Nanobody mutations against a Prevotella periplasmic protein

Target, a periplasmic protein from Prevotella or possibly one domain of it: MKKIVLTMVALLSMNLAYAGSGIAAPADEAKVYDMSVNYRKLGMCLGLDYDQMDAVEMIHKRFCDDMMEAAAAEKDKQEELLQKAVLRDLRYMRAVLDQRQYRKYQQLLNVTLRNRGLIK

Starting nanobody (VHH), 124 residues: QVQLQESGGGLVQAGGSLRLSCATSTHKVKIVIVAWFRQAPGKEREFVAVLLWKPDYADYANSVKNRFTISRDNAKNTVYLQMNSLKPEDTAVYYCAAFSERPSSQGPGGNFNWGQGTQVTVSS

In silico complex, binder last:
Amino acid sequence: MKKIVLTMVALLSMNLAYAGSGIAAPADEAKVYDMSVNYRKLGMCLGLDYDQMDAVEMIHKRFCDDMMEAAAAEKDKQEELLQKAVLRDLRYMRAVLDQRQYRKYQQLLNVTLRNRGLIK
Amino acid sequence: QVQLQESGGGLVQAGGSLRLSCATSTHKVKIVIVAWFRQAPGKEREFVAVLLWKPDYADYANSVKNRFTISRDNAKNTVYLQMNSLKPEDTAVYYCAAFSERPSSQGPGGNFNWGQGTQVTVSS
Repeated sequence: MKKIVLTMVALLSMNLAYAGSGIAAPADEAKVYDMSVNYRKLGMCLGLDYDQMDAVEMIHKRFCDDMMEAAAAEKDKQEELLQKAVLRDLRYMRAVLDQRQYRKYQQLLNVTLRNRGLIK
Repeated sequence: QVQLQESGGGLVQAGGSLRLSCATSTHKVKIVIVAWFRQAPGKEREFVAVLLWKPDYADYANSVKNRFTISRDNAKNTVYLQMNSLKPEDTAVYYCAAFSERPSSQGPGGNFNWGQGTQVTVSS
């Protein structure tokens, strides 16, 4: 669990820009929906070949867009949109990842969502 | 190697329609997933539509839902994007991307490919 959490922090590079400024950024509810990731590091973590890395990047960029769309929606719709985004992302990832890679991706995603307070 | 070629772009009046095609260079491989993306000048490439082969499933960006339809012709190994009710904001270069099963003679896994793009311009 600690190894996966540390890997998750390294993959989620956007939050590091705010920590490095010395001035706290304003609170932003949409920030917890930002799933931007370093795709090279994600590929190394999952053991992807170059074709899988390109496919995963394509799929995950769509997921990032879906999550930001959920963030912008009315609060009573956000959980539904989030669940749909996650299910779509996992459906596509299952098609391009092998079983071991897919399980590791699921673990990384679940830990990220839980740490962001988006799931329990 | 699987190569992708987009066609069907062009200039069209607002409210008009175009049909884009994404054809593969061979019928010997199984396609797993095809997606359409677009890129307007000065913007990042954005998702438009996706078709998954198993299960047969299509989905769309919210901005094009109910106006665009992704479909396939398995006999021609071709994916289509039917674009109706076009708006000036649909102006972009449209790209298809595909992940396909690698032939067994070339090892395990799959191949990922982008097409070269086709320009769509929607005038007011």

Residues are numbered sequentially along each chain, with no antibody scheme. The structures and outcomes described here are all computed, and none comes from a binding measurement.

The site is mostly helical. It combines the target's nonpolar Ala55, Met58, Ala95 and Val96 and aromatic Tyr92 with acids such as Asp51 and Asp54 and the basic Arg62, Arg88 and Arg91. At the start, the nanobody's CDR1 and CDR2 gather around Tyr92, its framework meets Met58 and Arg62, and its CDR3 reaches Asp51 and Ala55. Each mutant is made from and compared with the working design, the best one so far.

Mutant 1. Arg102→Val in CDR3 gives a large predicted loss. The arginine forms a salt bridge with the target's Asp51, and with valine the complex has no reliable modelled arrangement. The starting design may depend on that charge pair, or the branched valine may disturb the loop.

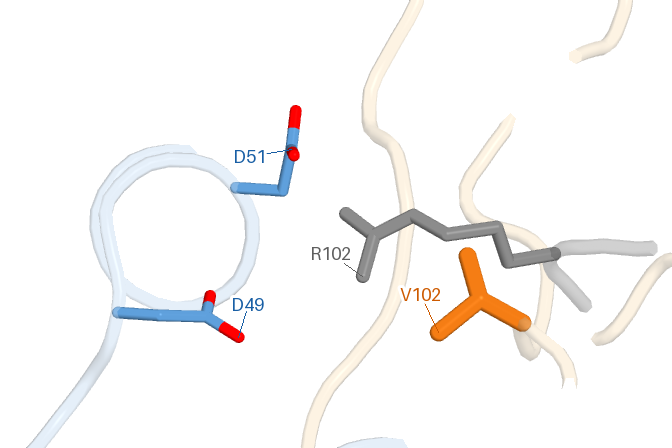
Arg102→Val near the target's Asp49 and Asp51, with the old side chain gray, the new one orange and target residues blue. The close-ups each come from a single predicted structure, whose polar contacts are dashed; the text counts only contacts that most of the models share.

Mutant 2. Glu101→Arg in CDR3 is predicted to bind far more tightly. The glutamate has no lasting contact, whereas arginine hydrogen-bonds to the backbone of the target's Ala95 and Val96. These residues end a helix, where free carbonyls plausibly welcome a positive donor. The nanobody's Arg102 loses its salt bridge to Asp51, so that pair is dispensable here. Arg101 enters the working design.

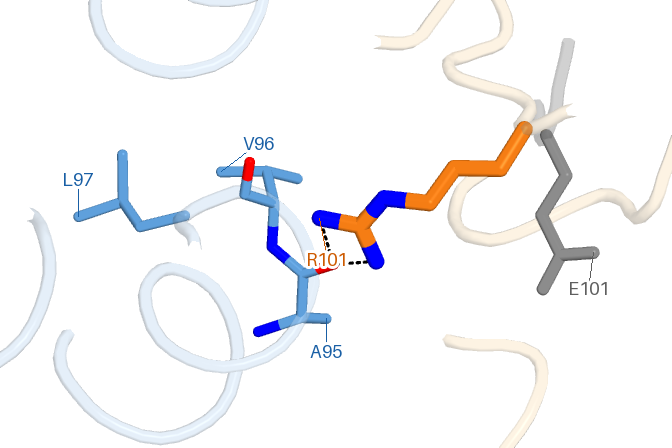
Glu101→Arg beside the target's Ala95, Val96 and Leu97.

Mutant 3. With Tyr57→Trp in CDR2, predicted binding is weaker. Tyrosine hydrogen-bonds to the target's Arg91 and lies against both it and Tyr92. Tryptophan only rests on Arg91, perhaps because the larger ring fits this spot poorly. Tyr57 stays.

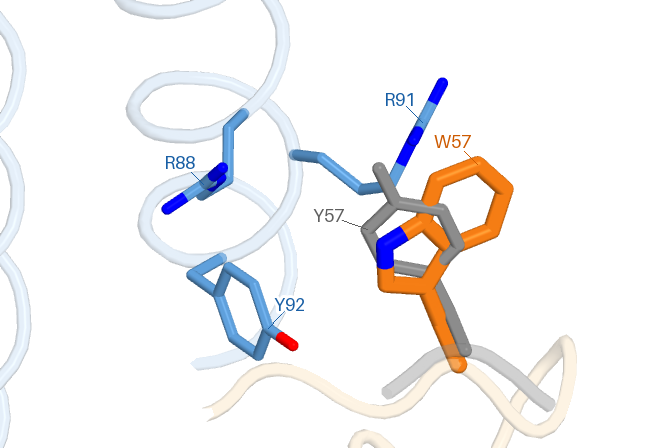
Tyr57→Trp with the target's Arg88, Arg91 and Tyr92.

Mutant 4. Ala35→Tyr in CDR1 leaves the prediction about level. Alanine only grazes the target's Met58, while tyrosine settles against it, as does the nanobody's Trp114. The extra contact brings no evident benefit, and Ala35 is kept.

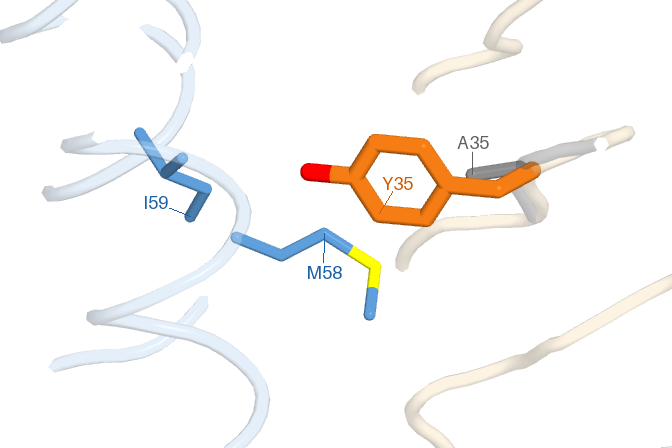
Ala35→Tyr near the target's Met58 and Ile59.

Mutant 5. Tyr57→Thr in CDR2 and Gly110→Thr in CDR3 together come out ahead in the prediction. Thr57 gives up the hydrogen bond to the target's Arg91 and hardly reaches it or Tyr92, but the nanobody's Pro55 now leans on Arg91. Where Gly110 only brushes the target's Asp49 and Asp51, Thr110 hydrogen-bonds to Asp49, a natural pairing of hydroxyl and carboxylate. Neither mutation is tested alone, so the credit cannot be divided. Both join the working design.

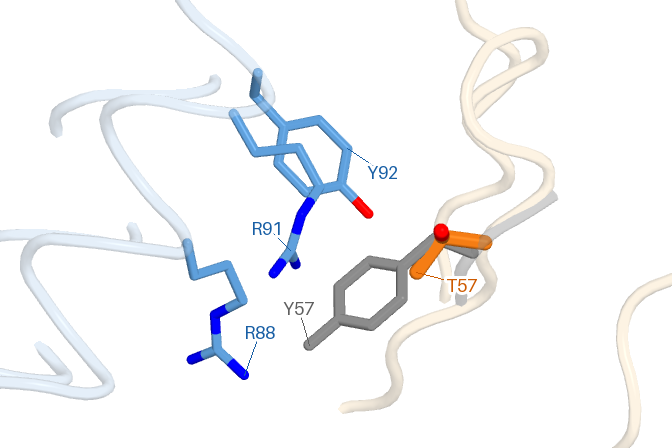
Tyr57→Thr with the target's Arg88, Arg91 and Tyr92.

Mutant 6. Val32→Ile in CDR1 makes no real difference to predicted binding. Both side chains sit against the target's Ala95, and the added carbon finds no new partner. Val32 remains.

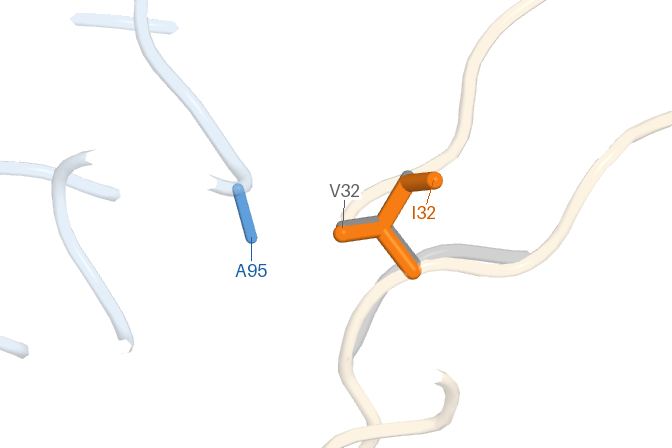
Val32→Ile beside the target's Ala95.

Mutant 7. Arg102→Ser with Asn111→Lys, both in CDR3, gives a predicted loss. Position 102 has no persistent contact before or after. Lysine comes closer to the target's Asp51 than asparagine does, but forms no salt bridge. Meanwhile the nanobody's Phe99 loses touch with Asp51, Phe112 loses its backbone hydrogen bond to it, and Thr110 lets go of Asp49. New contacts with the target's Met58, Arg62 and Arg88 apparently fail to compensate, and the pair is dropped.

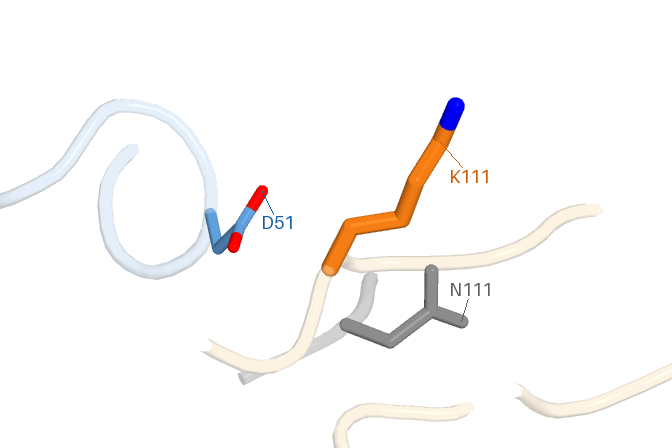
Asn111→Lys beside the target's Asp51.

Mutant 8. Thr110→Ala and Phe112→Leu in CDR3 come out behind in the prediction. Alanine has no hydroxyl, so the hydrogen bond to the target's Asp49 goes. Leucine keeps the backbone hydrogen bond to Asp51 and still meets Asp51, Asp54 and Met58, but misses Ala55, which the ring covers. Either change could be responsible, and neither is kept.

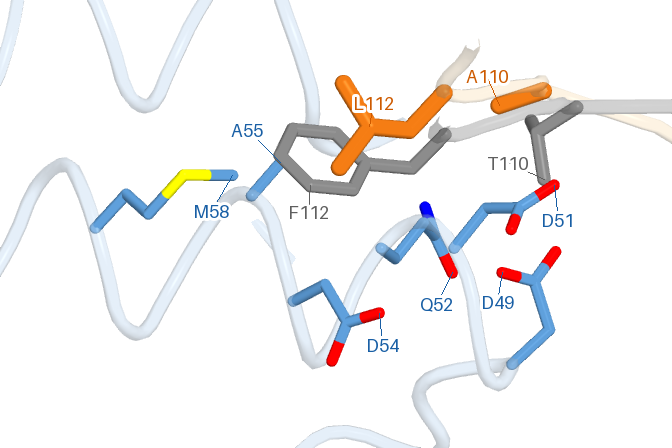
Phe112→Leu and Thr110→Ala among the target's Asp49, Asp51, Gln52, Asp54, Ala55 and Met58.

Mutant 9. Asn111→Lys on its own is predicted to bind more weakly. Both side chains merely skim the target's Asp51, so a nearby opposite charge does not guarantee a salt bridge. The contacts do not explain the loss, but lysine alone could account for the result of mutant 7. Asn111 stays.

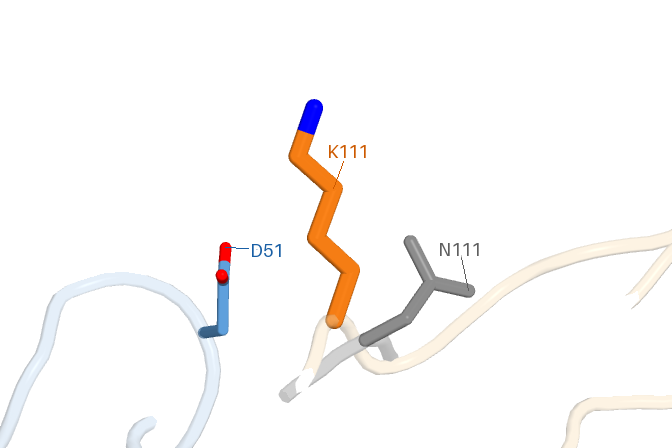
Asn111→Lys with the target's Asp51.

Mutant 10. After Gln106→Gly in CDR3, predicted binding is essentially unchanged. Neither residue holds onto the target, which suggests that this side chain matters little to the interface. Gln106 is retained.

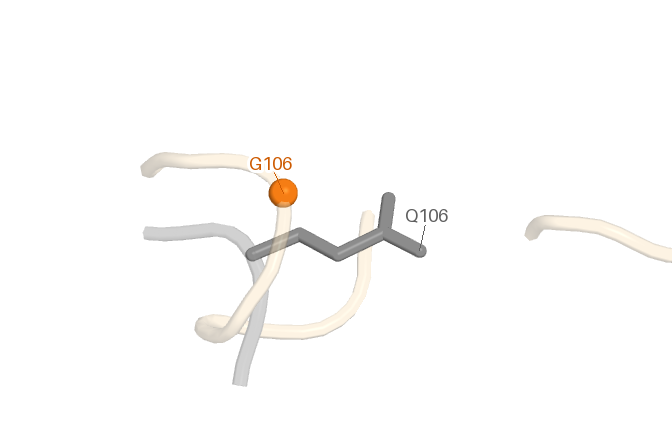
Gln106→Gly, with no target residue near enough to draw.

Mutant 11. Leu52→Tyr in CDR2 falls far behind in the prediction. Leucine nestles against the target's Arg91 and Tyr92, while tyrosine keeps only Tyr92. The nanobody's Val50 also parts from Tyr92, and its Phe112 from Met58, although Asp59 and Tyr60 gain polar contacts with the target's Arg62. The larger ring probably pushes a close-fitting patch out of register. Leu52 stays.

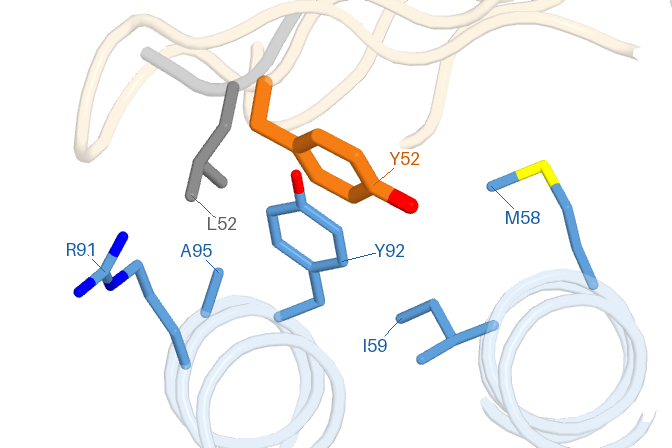
Leu52→Tyr among the target's Met58, Ile59, Arg91, Tyr92 and Ala95.

Mutant 12. Pro108→Asn in CDR3 yields neither a predicted gain nor a loss. No stable target contact appears with either residue, and the loop seems to manage without proline's rigidity. The working design is unchanged.

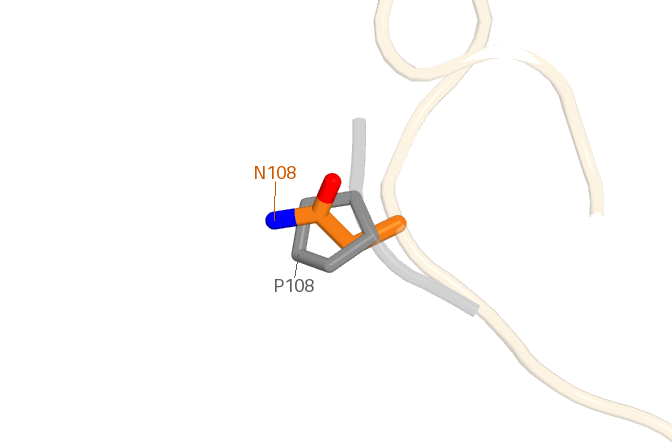
Pro108→Asn, with no target residue within drawing range.

Mutant 13. With Arg101→Ser in CDR3, predicted binding is much weaker. The hydrogen bonds to the backbone of the target's Ala95 and Val96 vanish, and serine makes no lasting contact in their place. Like the original glutamate, it lacks the long, positive side chain that seems to suit this helix end. Arg101 stays.

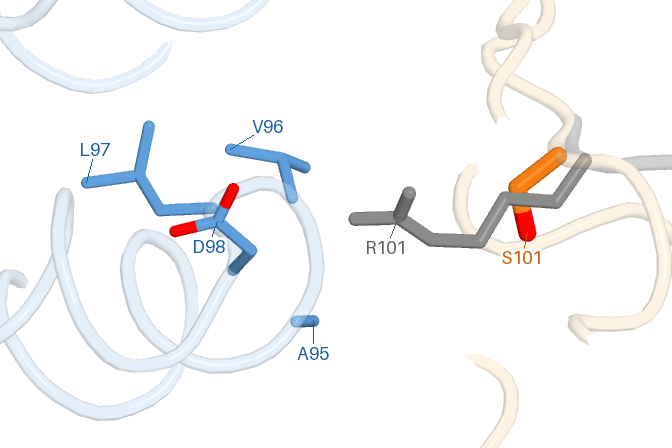
Arg101→Ser near the target's Ala95, Val96, Leu97 and Asp98.

Mutant 14. Combining Phe99→Leu and Phe112→Ile in CDR3 brings a large predicted loss. In the working design, Phe99 covers the target's Asp51, Gln52, Ala55 and Val96, and Phe112 covers Asp51, Asp54, Ala55 and Met58. Without the rings, no dependable placement of the nanobody emerges. Smaller aliphatic side chains probably cannot span this surface, though the pair does not show which change matters more. Both are discarded.

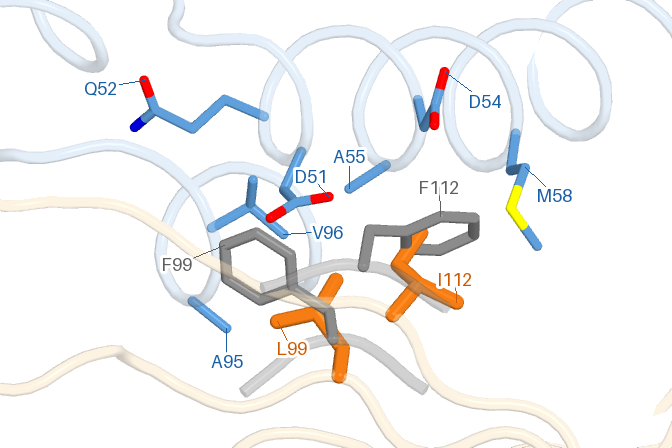
Phe112→Ile and Phe99→Leu among the target's Asp51, Gln52, Asp54, Ala55, Met58, Ala95 and Val96.

Mutant 15. Asp59→Gly in CDR2 is predicted to bind much more weakly. The aspartate forms a salt bridge with the target's Arg88, and both hydrogen-bonds to and lies against Tyr92. Glycine leaves only faint contact with Arg62 and Tyr92, suggesting that the carboxylate anchors this basic side of the site. Asp59 is kept.

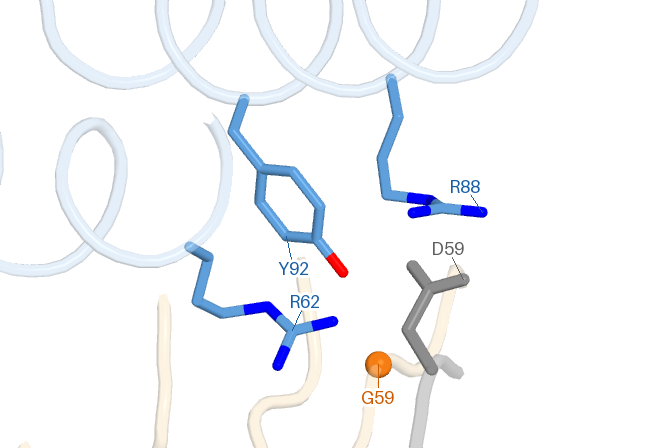
Asp59→Gly with the target's Arg62, Arg88 and Tyr92.

Mutant 16. Asp59→Gln gives a predicted loss, smaller than that with glycine. Glutamine rests against the target's Arg62 and Arg88 and hydrogen-bonds to Asp66, but forfeits the salt bridge and the bond to Tyr92. The nanobody's Thr57 picks up Tyr92, and its Lys65 pairs with the target's Glu69. These contacts may soften the loss without replacing the negative charge. Asp59 stays.

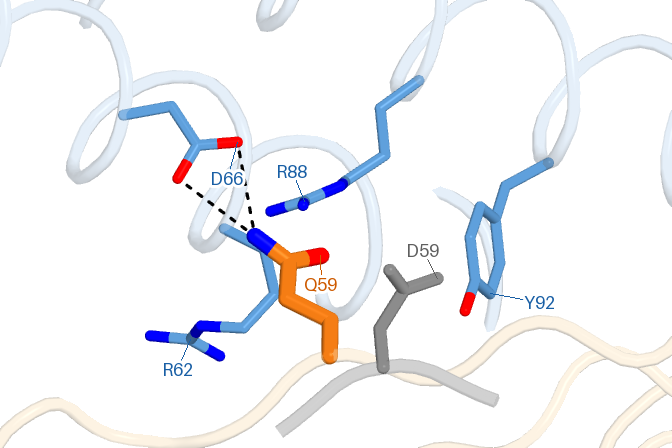
Asp59→Gln among the target's Arg62, Asp66, Arg88 and Tyr92.

Mutant 17. Ile33→Leu in CDR1 comes out roughly even in the prediction. The side chain trades contact with the target's Tyr92 for contact with Met58, and one nonpolar partner seems as useful as the other. Ile33 remains.

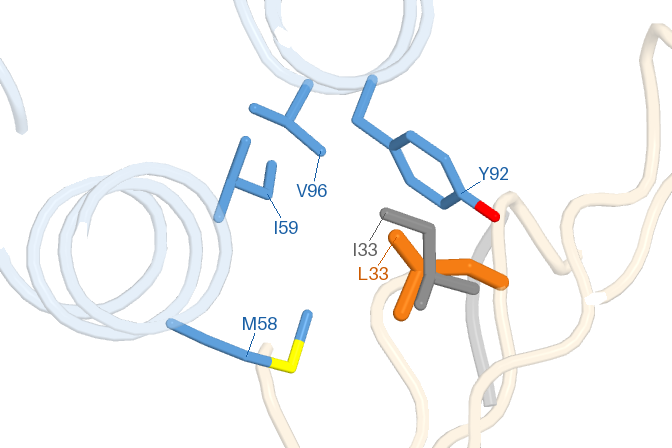
Ile33→Leu near the target's Met58, Ile59, Tyr92 and Val96.

Mutant 18. Phe112→Ile alone is predicted to bind far more weakly. Isoleucine still meets the target's Asp54, Ala55 and Met58, but loses Asp51, including the backbone hydrogen bond. The nanobody's Phe99 shifts from Asp51, Gln52 and Val96 to Met58, and its Pro108 and Thr110 find new partners in the target's Asp98 and Val96. Branching next to the backbone may displace the loop, since leucine keeps the Asp51 bond in mutant 8. This mutation could explain mutant 14 without Phe99→Leu, and it is not adopted.

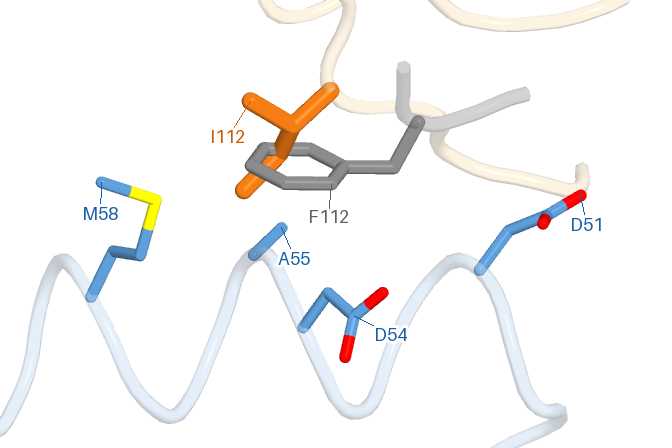
Phe112→Ile with the target's Asp51, Asp54, Ala55 and Met58.

The best design overall is mutant 5, which carries Tyr57→Thr, Glu101→Arg and Gly110→Thr. Its interface is modelled with confidence, and its predicted binding is far stronger than that of the start.

Final sequence: QVQLQESGGGLVQAGGSLRLSCATSTHKVKIVIVAWFRQAPGKEREFVAVLLWKPDTADYANSVKNRFTISRDNAKNTVYLQMNSLKPEDTAVYYCAAFSRRPSSQGPGTNFNWGQGTQVTVSS

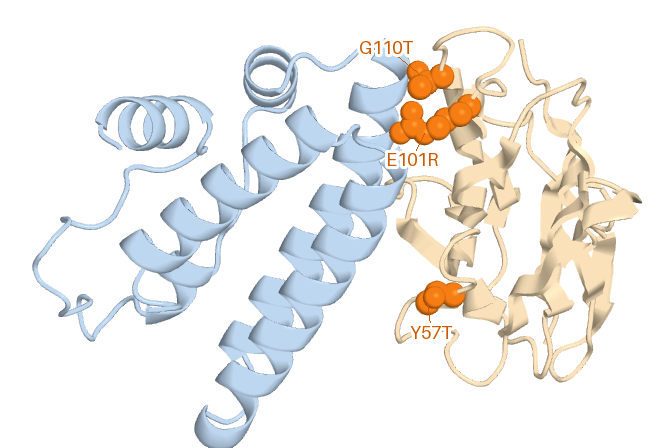
The whole final complex, with the target pale blue, the nanobody pale orange and side chains that differ from the start as orange spheres.

Against this target, the predictions favor a nanobody with arginine at 101 to bond to the target's Ala95 and Val96 backbone, aspartate at 59 for Arg88 and Tyr92, and leucine at 52 against Arg91 and Tyr92. They favor phenylalanine at 112 over Ala55 and Met58, with its backbone bonded to Asp51. The nanobody's Phe99 covers the adjoining surface, though it is never changed alone, and threonines at 57 and 110 are favored as a pair. Positions 32, 33, 35, 106 and 108 tolerate the replacements tried without improving.

The predictions argue against larger rings at 52 or 57, lysine at 111, isoleucine at 112, and removing the charge at 59 or 101. Valine at 102 is also disfavored, at least in the starting design. Added contacts offer little when they come at the expense of those that hold CDR2 and CDR3 in place.